Researcher: This site poses a problem of mixed chemistry: strands crowded with acidic side chains, whose charges need water or a partner, beside a small nonpolar patch. The target is a putative beta-lactamase-inhibitor-like, PepSY-like domain-containing protein from Echinicola pacifica.

Target: MALGFSSLTSCDIEEVLTDSEIPAEIKSFITMHFPDHDILHAVKDKEGITKAYDIILEDNIQLEFNKNLEIISIDAMHKLPNEVVPENIRAYIAANFAGHTITEWEIEAGIQQIELENGIEIDFTLEGEFIKIKY

Starting minibinder: QQESEEQAVRAAIIAQAQAILEALKNNPHQPSRSYSRRYRRAKKFLKYLRSAPNTKTFEKLLQFMLERIRRLQ

Here is the predicted structure of the unmutated complex.
């Protein structure tokens, strides 16, 4: 007898982390840059290659870390703390987009990508050099 | 019991949220990489809702998901 589909493997590659299971490096990052925001939910992707930890903070702040516990994505609904965005990028925005704020920052595909509060996207090299503006 | 009814309500809410996201997947008003990223981030909340450890966390995550869905409209 040929079965069209066997039962799917019940592999849950994501694990909800308790507070004690969250790596100290991640907690330190949050304490340093988001001291007034508690962790609402934390998930580890056991098989993640570049995105290994998802952290949801109060006020709908979403953080992603890689397996080396390095921050790779910050999406806040509001202005990001200055120190989480590299100085070169902050200087570029201050000089060219005065009065605008950075609300998202992400490393993806070997570049840094930011989004301003007005929806403008700007790409930078990993070294912080301007690449282009995306509409 | 009460817990069984609560889980059924949560499952129904998740199914409704999933249907809303499917209707928004290809919004012609904002066909951009930024829209695709915002859609992806909102969609991730489906799995967070499924894994929420208690009702209080579930409700907060649902609130956050709805805020992100409003940005897609």
């Amino acid at each position: 007898m040929a079965l069209g589909f066997s039962s799917l493997t019940s592999c849950d590659i994501e694990e909800v982390l308790t507070d004690s299971e969250i790596p100290a490096e991640i907690k330190s990052f949050i304490t340093m840059h988001f001291p007034d925001h508690d962790i609402l939910h934390a998930v580890k992707d056991k098989e993640g290659i570049t995105k290994a930890y998802d952290i949801i903070l109060e006020d709908n702040i979403q953080l992603e870390f890689n397996k080396n516990l390095e921050i790779i994505s910050i999406d806040a609904m509001h202005k990001l703390p200055n120190e989480v965005v590299p100085e070169n990028i902050r200087a570029y925005i201050a000089a060219n987009f005065a009065g605008h704020t950075i609300t998202e920052w992400e490393i993806e595909a070997g570049i840094q990508q930011i989004e301003l509060e007005n929806g403008i996207e700007i790409d930078f090299t990993l070294e912080g050099e301007f690449i282009k503006i995306k509409y | 019991q009460q817990e069984s009814e609560e889980q059924a309500v949560r499952a129904a809410i998740i199914a409704q949220a999933q249907a809303i996201l499917e209707a928004l997947k290809n919004n012609p008003h904002q066909p951009s990489r930024s829209y695709s990223r915002r859609y992806r981030r909102a969609k991730k909340f489906l799995k967070y809702l499924r894994s929420a450890p208690n009702t209080k966390t579930f409700e907060k995550l649902l609130q956050f998901m709805l805020e992100r869905i409003r940005r897609l409209q």

Modeller: Every structure and outcome here is computed, and none is measured. Mutations are always in the binder, and the residues they touch are the target's. The template is the best design so far.

Researcher: The first trial is R40N, S51Y and E67R. On helix 2, Arg40 pairs with Glu106 and Ser51 hydrogen-bonds to His41; on helix 3, Glu67 bonds to Asn60. Keep, cut, or indifferent?

Modeller: Cut; predicted binding worsens. Tyr51 reaches Val16, but Asn40 has no lasting partner and Arg67 only grazes the target. The added packing probably cannot repay the lost polar bonds.

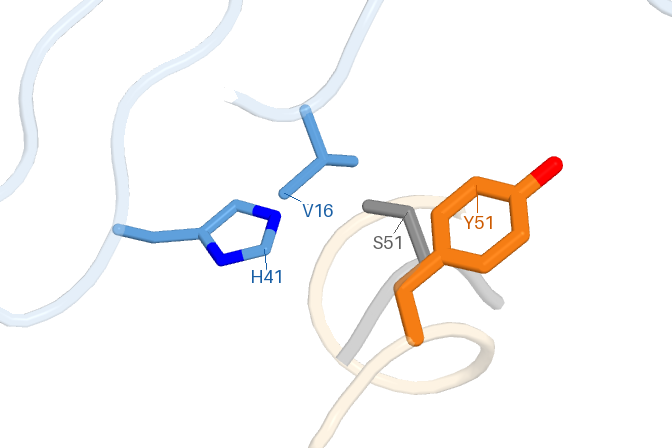
S51Y beside target Val16 and His41, with the old side chain gray, the new one orange and target residues blue. Dashes in these pictures mark polar contacts in a single prediction; only those that persist from model to model count as bonds in the text.

Researcher: Suppose the template acquires Q1M, Y48F and T57V. Loop residue Gln1 is free, Tyr48 on helix 2 lies against His41, Val43, Ile56 and Asp54, hydrogen-bonding to the last, and Thr57 on helix 3 touches Leu40. Which way does binding move?

Modeller: Upward, by prediction, and this becomes the template. Met1 stays free, while Phe48 and Val57 keep their packing partners. Shedding hydroxyls plausibly suits this nonpolar patch, though no mutation is isolated.

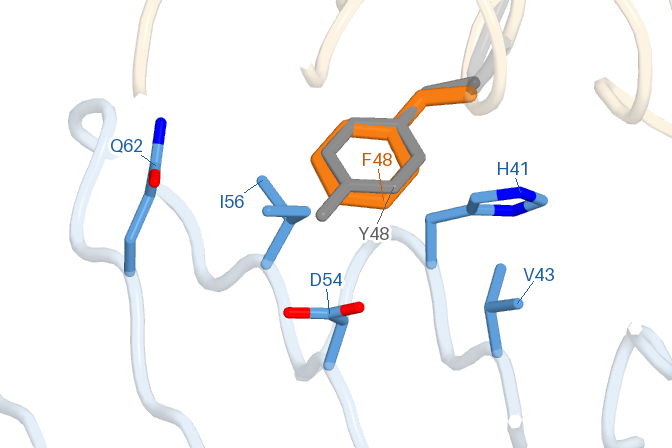
Y48F among target His41, Val43, Asp54 and Ile56.

Researcher: Lys47 on helix 2 pairs with Glu14 and Asp54, Val57 touches Leu40, and Arg71 on helix 3 rests on Met77 and pairs with Glu104. Do K47H, V57Y and R71F disrupt association?

Modeller: Yes, modelled association suffers. His47 hydrogen-bonds to Glu14, and Tyr57 and Phe71 keep the packing, but the salt bridges go, which may explain it.

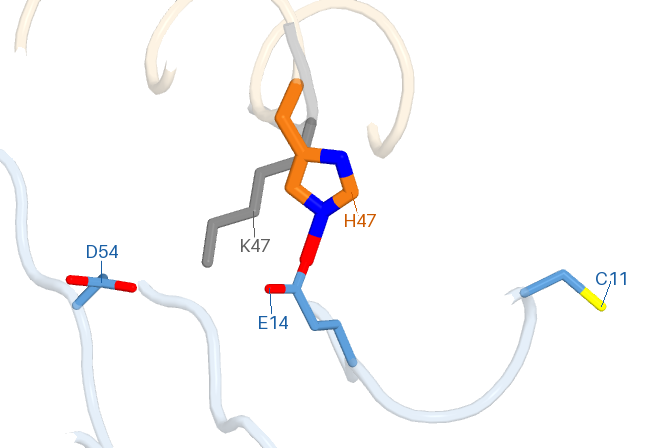
K47H near target Glu14 and Asp54.

Researcher: Take R40F, R41V and R50K, on helix 2. Arg40 pairs with Glu64 and Glu106, Arg41 binds Ser73, Asp75, Glu104 and Glu106, and Arg50 is free. Stronger or weaker?

Modeller: Neither; it is predicted about level, so the template stays. Phe40 and Lys50 hold nothing, and Val41 brushes Gln62 and Asp75. The contacts don't explain why so much pairing is dispensable.

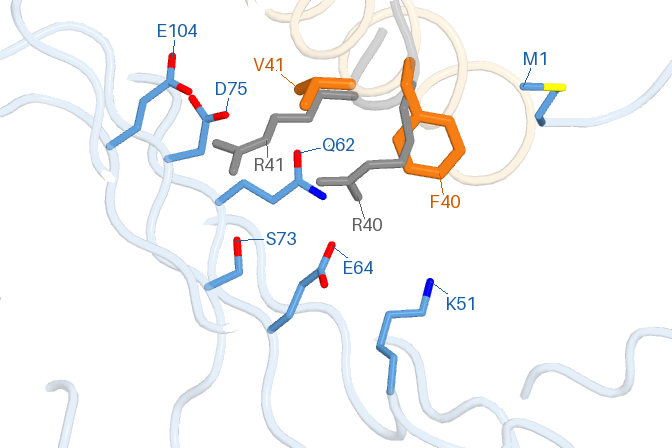
R41V and R40F near target Glu64, Ser73, Asp75 and Glu104.

Researcher: Categorise I20R, N27E and F64G. Ile20 on helix 1 and loop residue Asn27 are off the interface; Phe64 on helix 3 covers Leu40, Ile56 and Glu58 through Asn60.

Modeller: Strongly affinity-reducing in the prediction, with no reliable placement of the binder. Glycine removes a broad contact and weakens helices, though Arg20 might also disturb the fold.

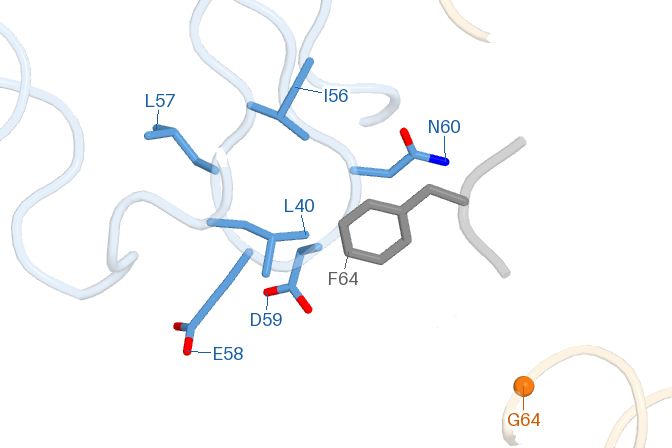
F64G laid onto the template's pose, by target Leu40, Ile56 and Asn60.

Researcher: Give me a call on R41K, K47D and F48Y. Arg41 binds around Asp75, Lys47 pairs with Glu14 and Asp54, and Phe48 sits against Val43 and Ile56.

Modeller: Cut; computed binding falls sharply. Lys41 keeps Ser73 but loses its salt bridges, Asp47 disengages, and Tyr48 packs without bonding to Asp54. Binder Val57 and Leu61 leave Leu40. I suspect the charge reversal beside acids.

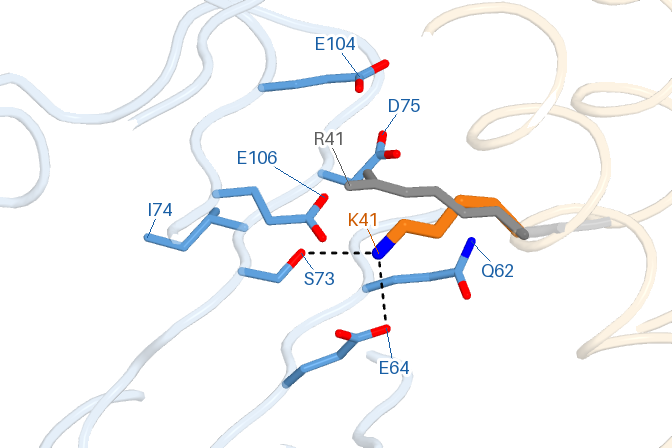
R41K near target Gln62, Ser73 and Asp75.

Researcher: On helix 2, Ser34 hydrogen-bonds to Glu115 and Glu121, and Arg37 pairs with both and Glu104. Phe64 spans Leu40 and Ile56. Where would S34K, R37N and F64T take binding?

Modeller: Downward, the prediction says. Lys34 bonds to the Gly119 backbone and Asn37 to Glu106, while Thr64 touches only Asn60. Lost nonpolar cover and charge pairing are both plausible causes.

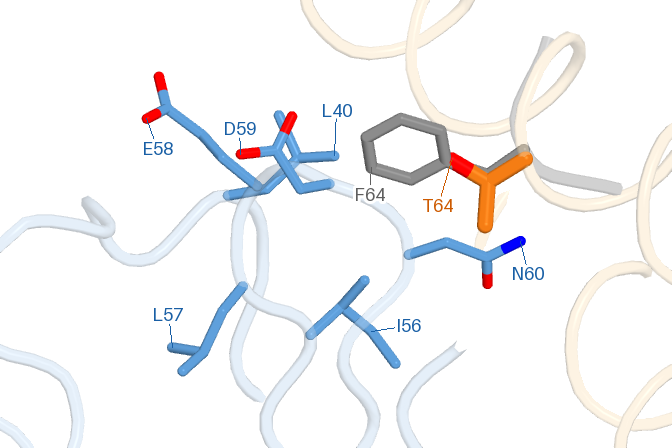
F64T near target Leu40, Ile56 and Asn60.

Researcher: Are K44G, F48P and L61Q disruptive? Lys44 on helix 2 pairs with Asp54 and Glu64, Phe48 covers the nonpolar patch, and Leu61 on helix 3 contacts Leu40 and His41.

Modeller: Yes, severely, as modelled. Gly44 touches nothing, Pro48 retains only His41, and Gln61 turns to Asn60. The patch loses cover, and glycine and proline probably destabilise helix 2.

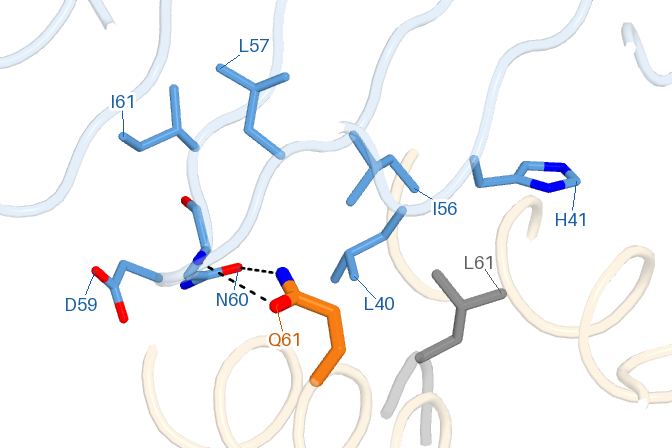
L61Q near target Leu40, His41 and Asn60.

Researcher: Consider R33Q, K44R and R68K. Arg33 on helix 2 pairs with Glu121 and Asp123 near Lys134, and Lys44 with Asp54 and Glu64. Arg68 on helix 3 bonds to Asn60 and Asp75 and lies against Gln62 and Met77. Stronger or weaker?

Modeller: Much weaker, by prediction. Gln33 skims Lys134, Arg44 keeps Glu64 but approaches Lys51, and Lys68 keeps only Asp75. Lysine preserves charge but presumably cannot replace arginine's flat, hydrogen-bonding guanidinium.

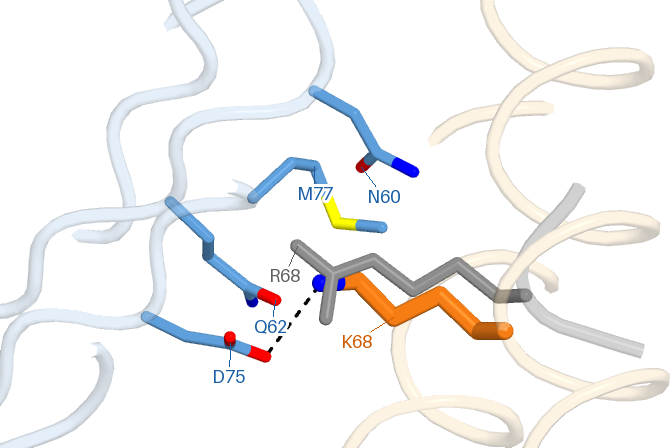
R68K near target Asn60, Gln62, Asp75 and Met77.

Researcher: How would you class R37F, R38L and K44R? Arg37 pairs with Glu104, Glu115 and Glu121, neighbouring Arg38 with Glu115, and Lys44 with Asp54 and Glu64.

Modeller: As heavily reducing predicted affinity. Phe37 lies against Glu106 and Glu121, Leu38 disengages, and Arg44 keeps its bridges and adds Gln62. Nonpolar groups likely leave the glutamates uncompensated.

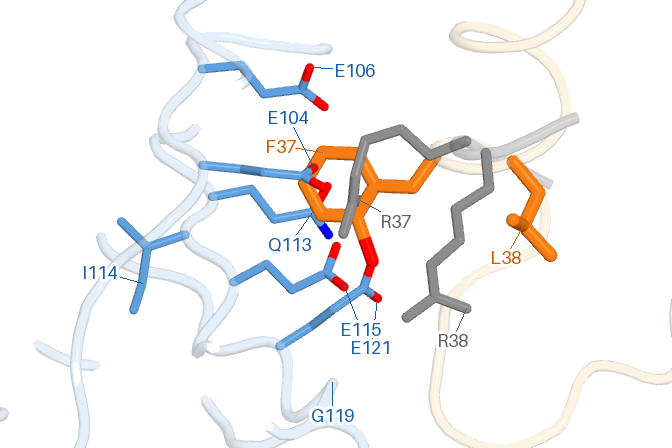
R37F and R38L near target Glu106, Glu115 and Glu121.

Researcher: Keep or cut R33S, S34V and S51T? Arg33 pairs with Glu121 and Asp123, Ser34 bonds to Glu115 and Glu121, and Ser51 to His41.

Modeller: Indifferent; predicted binding is flat and the template stays. Ser33 bonds to Glu121, Val34 rests against it, and Thr51 keeps His41 while adding Val16. Gains and losses may cancel.

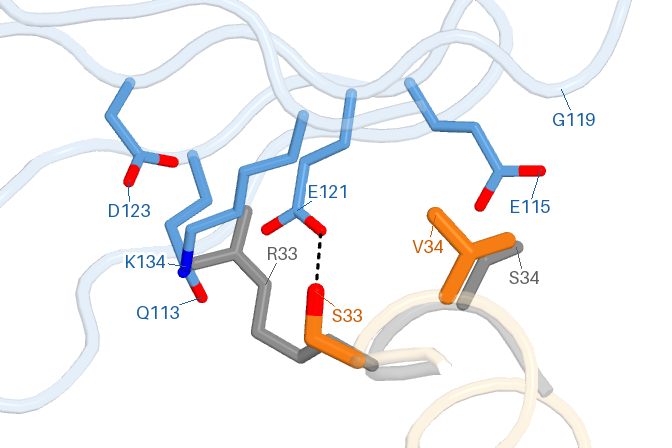
R33S and S34V near target Glu115, Glu121 and Lys134.

Researcher: Imagine K60R, L61V and R68K, all on helix 3. Lys60 touches Leu40, Leu61 touches Leu40 and His41, and Arg68 holds Asn60, Asp75 and Met77. Up or down?

Modeller: Far down, in the model. Arg60 gains Glu58, but Val61 scarcely reaches Leu40, and Lys68 pairs with Asp75 and Glu104 while losing Asn60 and Met77. New salt bridges apparently cannot replace close fit.

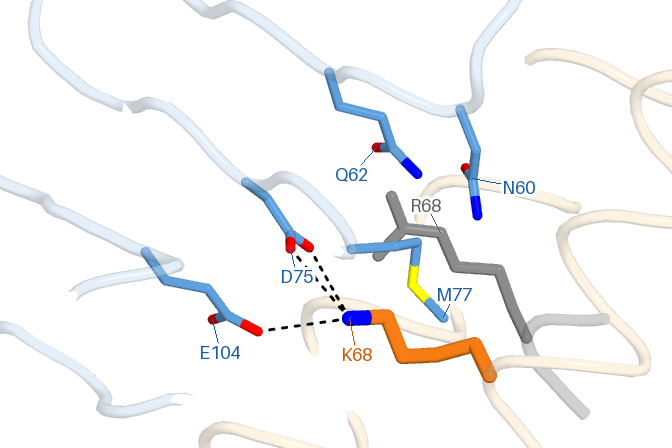
R68K near target Asn60, Asp75, Met77 and Glu104.

Researcher: Arg37 sits among glutamates, Arg50 is free, and Arg71 contacts Met77 and Glu104. Do R37E, R50L and R71M disturb association?

Modeller: Yes, they are predicted to. Leu50 finds the target's Met1, and Met71 keeps only Met77. Glu37 faces Glu104, Glu106 and Glu108, so repulsion probably contributes.

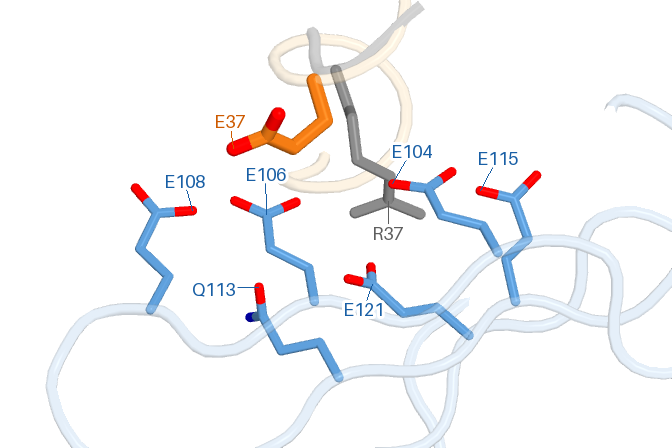
R37E near target Glu104, Glu106 and Glu108.

Researcher: Is a variant with R37Y, R41N and R71I stronger or weaker? All three arginines pair with Glu104, among other partners.

Modeller: Weaker, as computed. Tyr37 bonds to Ser73, Asn41 bonds to Asp75, and Ile71 rests on Met77. Neutral contacts seem a poor exchange for so much countercharge.

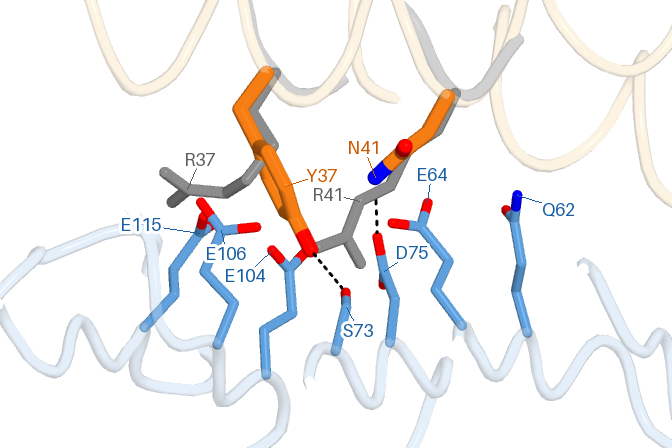
R37Y and R41N near target Ser73, Asp75 and Glu104.

Researcher: Categorise R40A, F45V and R71K. Arg40 pairs with Glu64 and Glu106, Phe45 on helix 2 leans on Gln62, and Arg71 contacts Met77 and Glu104.

Modeller: Sharply affinity-reducing, by prediction. Ala40 disengages, Val45 hardly reaches Gln62, and Lys71 keeps Glu104 but loses Met77. Since an earlier variant tolerated losing Arg40, I suspect the lost packing.

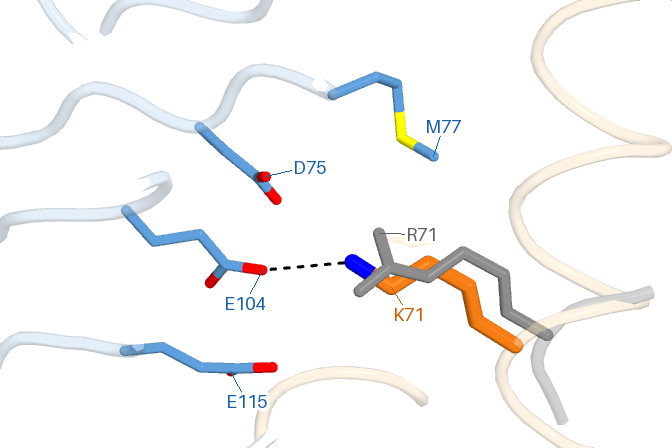
R71K near target Met77 and Glu104.

Researcher: Your call on R41K, K60R and E67D? Arg41 binds Ser73 and the surrounding acids, Lys60 touches Leu40, and Glu67 bonds to Asn60.

Modeller: Indifferent; modelled binding holds level, so the template stays. Lys41 keeps Ser73 and pairs with Glu64 and Glu106, Arg60 adds Glu58, and Asp67 loses its hydrogen bond. R41K alone therefore seems unlikely to explain the earlier drop.

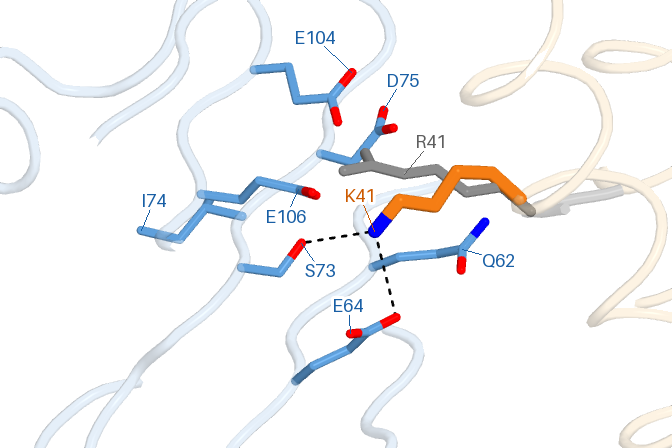
R41K near target Glu64, Ser73 and Glu106.

Researcher: Which way with R33E, R37K and F45H? Arg33 pairs with Glu121 and Asp123, Arg37 with Glu104, Glu115 and Glu121, and Phe45 leans on Gln62.

Modeller: Downward, by prediction. Glu33 pairs with Lys134, Lys37 with Glu106 and Glu121, and His45 bonds to Gln62. Each finds a partner, so the contacts offer no clear explanation.

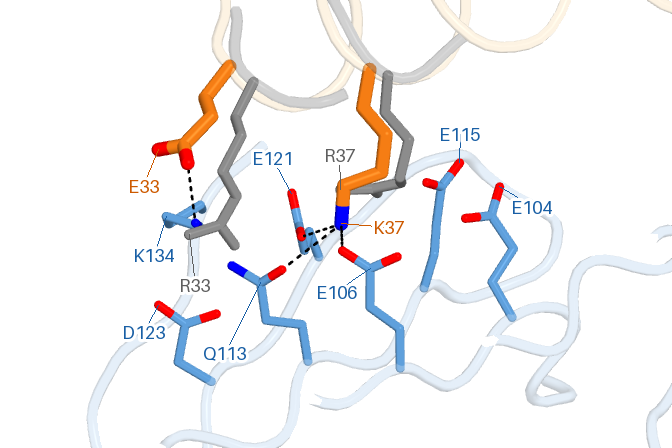
R37K and R33E near target Glu106, Glu121 and Lys134.

Researcher: Do R33S, R37K and K44E disrupt association? Arg33 pairs with acids beside Lys134, Arg37 with its glutamates, and Lys44 with Asp54 and Glu64.

Modeller: No, predicted association improves, and this becomes the template. Ser33 bonds to Glu121 and touches Lys134, and Lys37 pairs with Glu106 and Glu121. Glu44 pairs with Lys51 and bonds to Gln62, despite nearby Asp54 and Glu64. Better accommodation of the target's lysines may help, but R33S and R37K each appeared before without a gain, and K44E is never isolated.

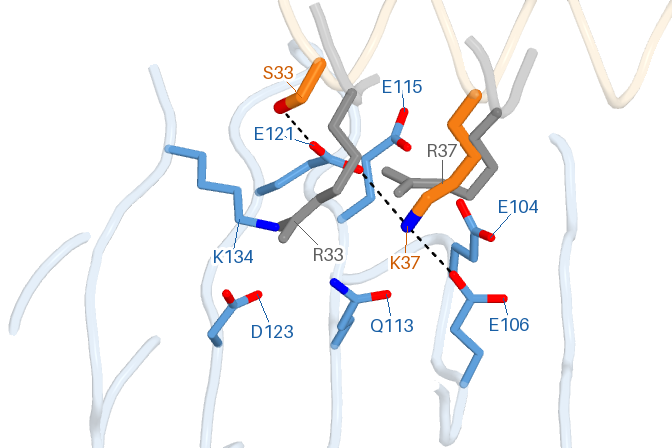
R37K and R33S near target Glu106, Glu121 and Lys134.

Researcher: Which design is best overall?

Modeller: That one, carrying Q1M, R33S, R37K, K44E, Y48F and T57V. Its modelled interface is confident, and it is predicted to bind better than the start.

Final design: MQESEEQAVRAAIIAQAQAILEALKNNPHQPSSSYSKRYRRAKEFLKFLRSAPNTKVFEKLLQFMLERIRRLQ

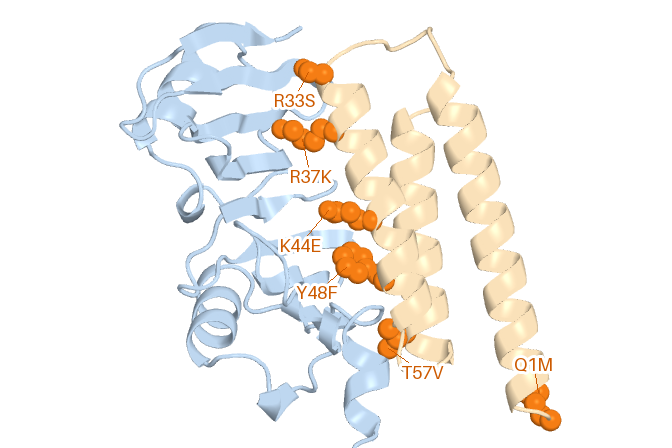
The final complex, target pale blue and binder pale orange, with side chains that differ from the start as orange spheres.

Researcher: What does this target want from a binder?

Modeller: With the caution that mutations always came in groups, the predictions favor nonpolar cover from binder Phe48, Val57, Leu61 and Phe64 over target Leu40, His41, Val43 and Ile56, with Phe45 retained nearby. They favor arginine at binder positions 68 and 71, combining salt bridges with packing on Met77, and positive side chains at 37, 38 and 47 facing the acids.

Binder positions 40 and 41 look more tolerant, while serine at 33 and glutamate at 44 fit beside the target's lysines, so more positive charge is not always favored. The predictions argue against acids at 37 or 47, lysine at 68, smaller side chains at 61 or 64, and glycine or proline within the interface helices.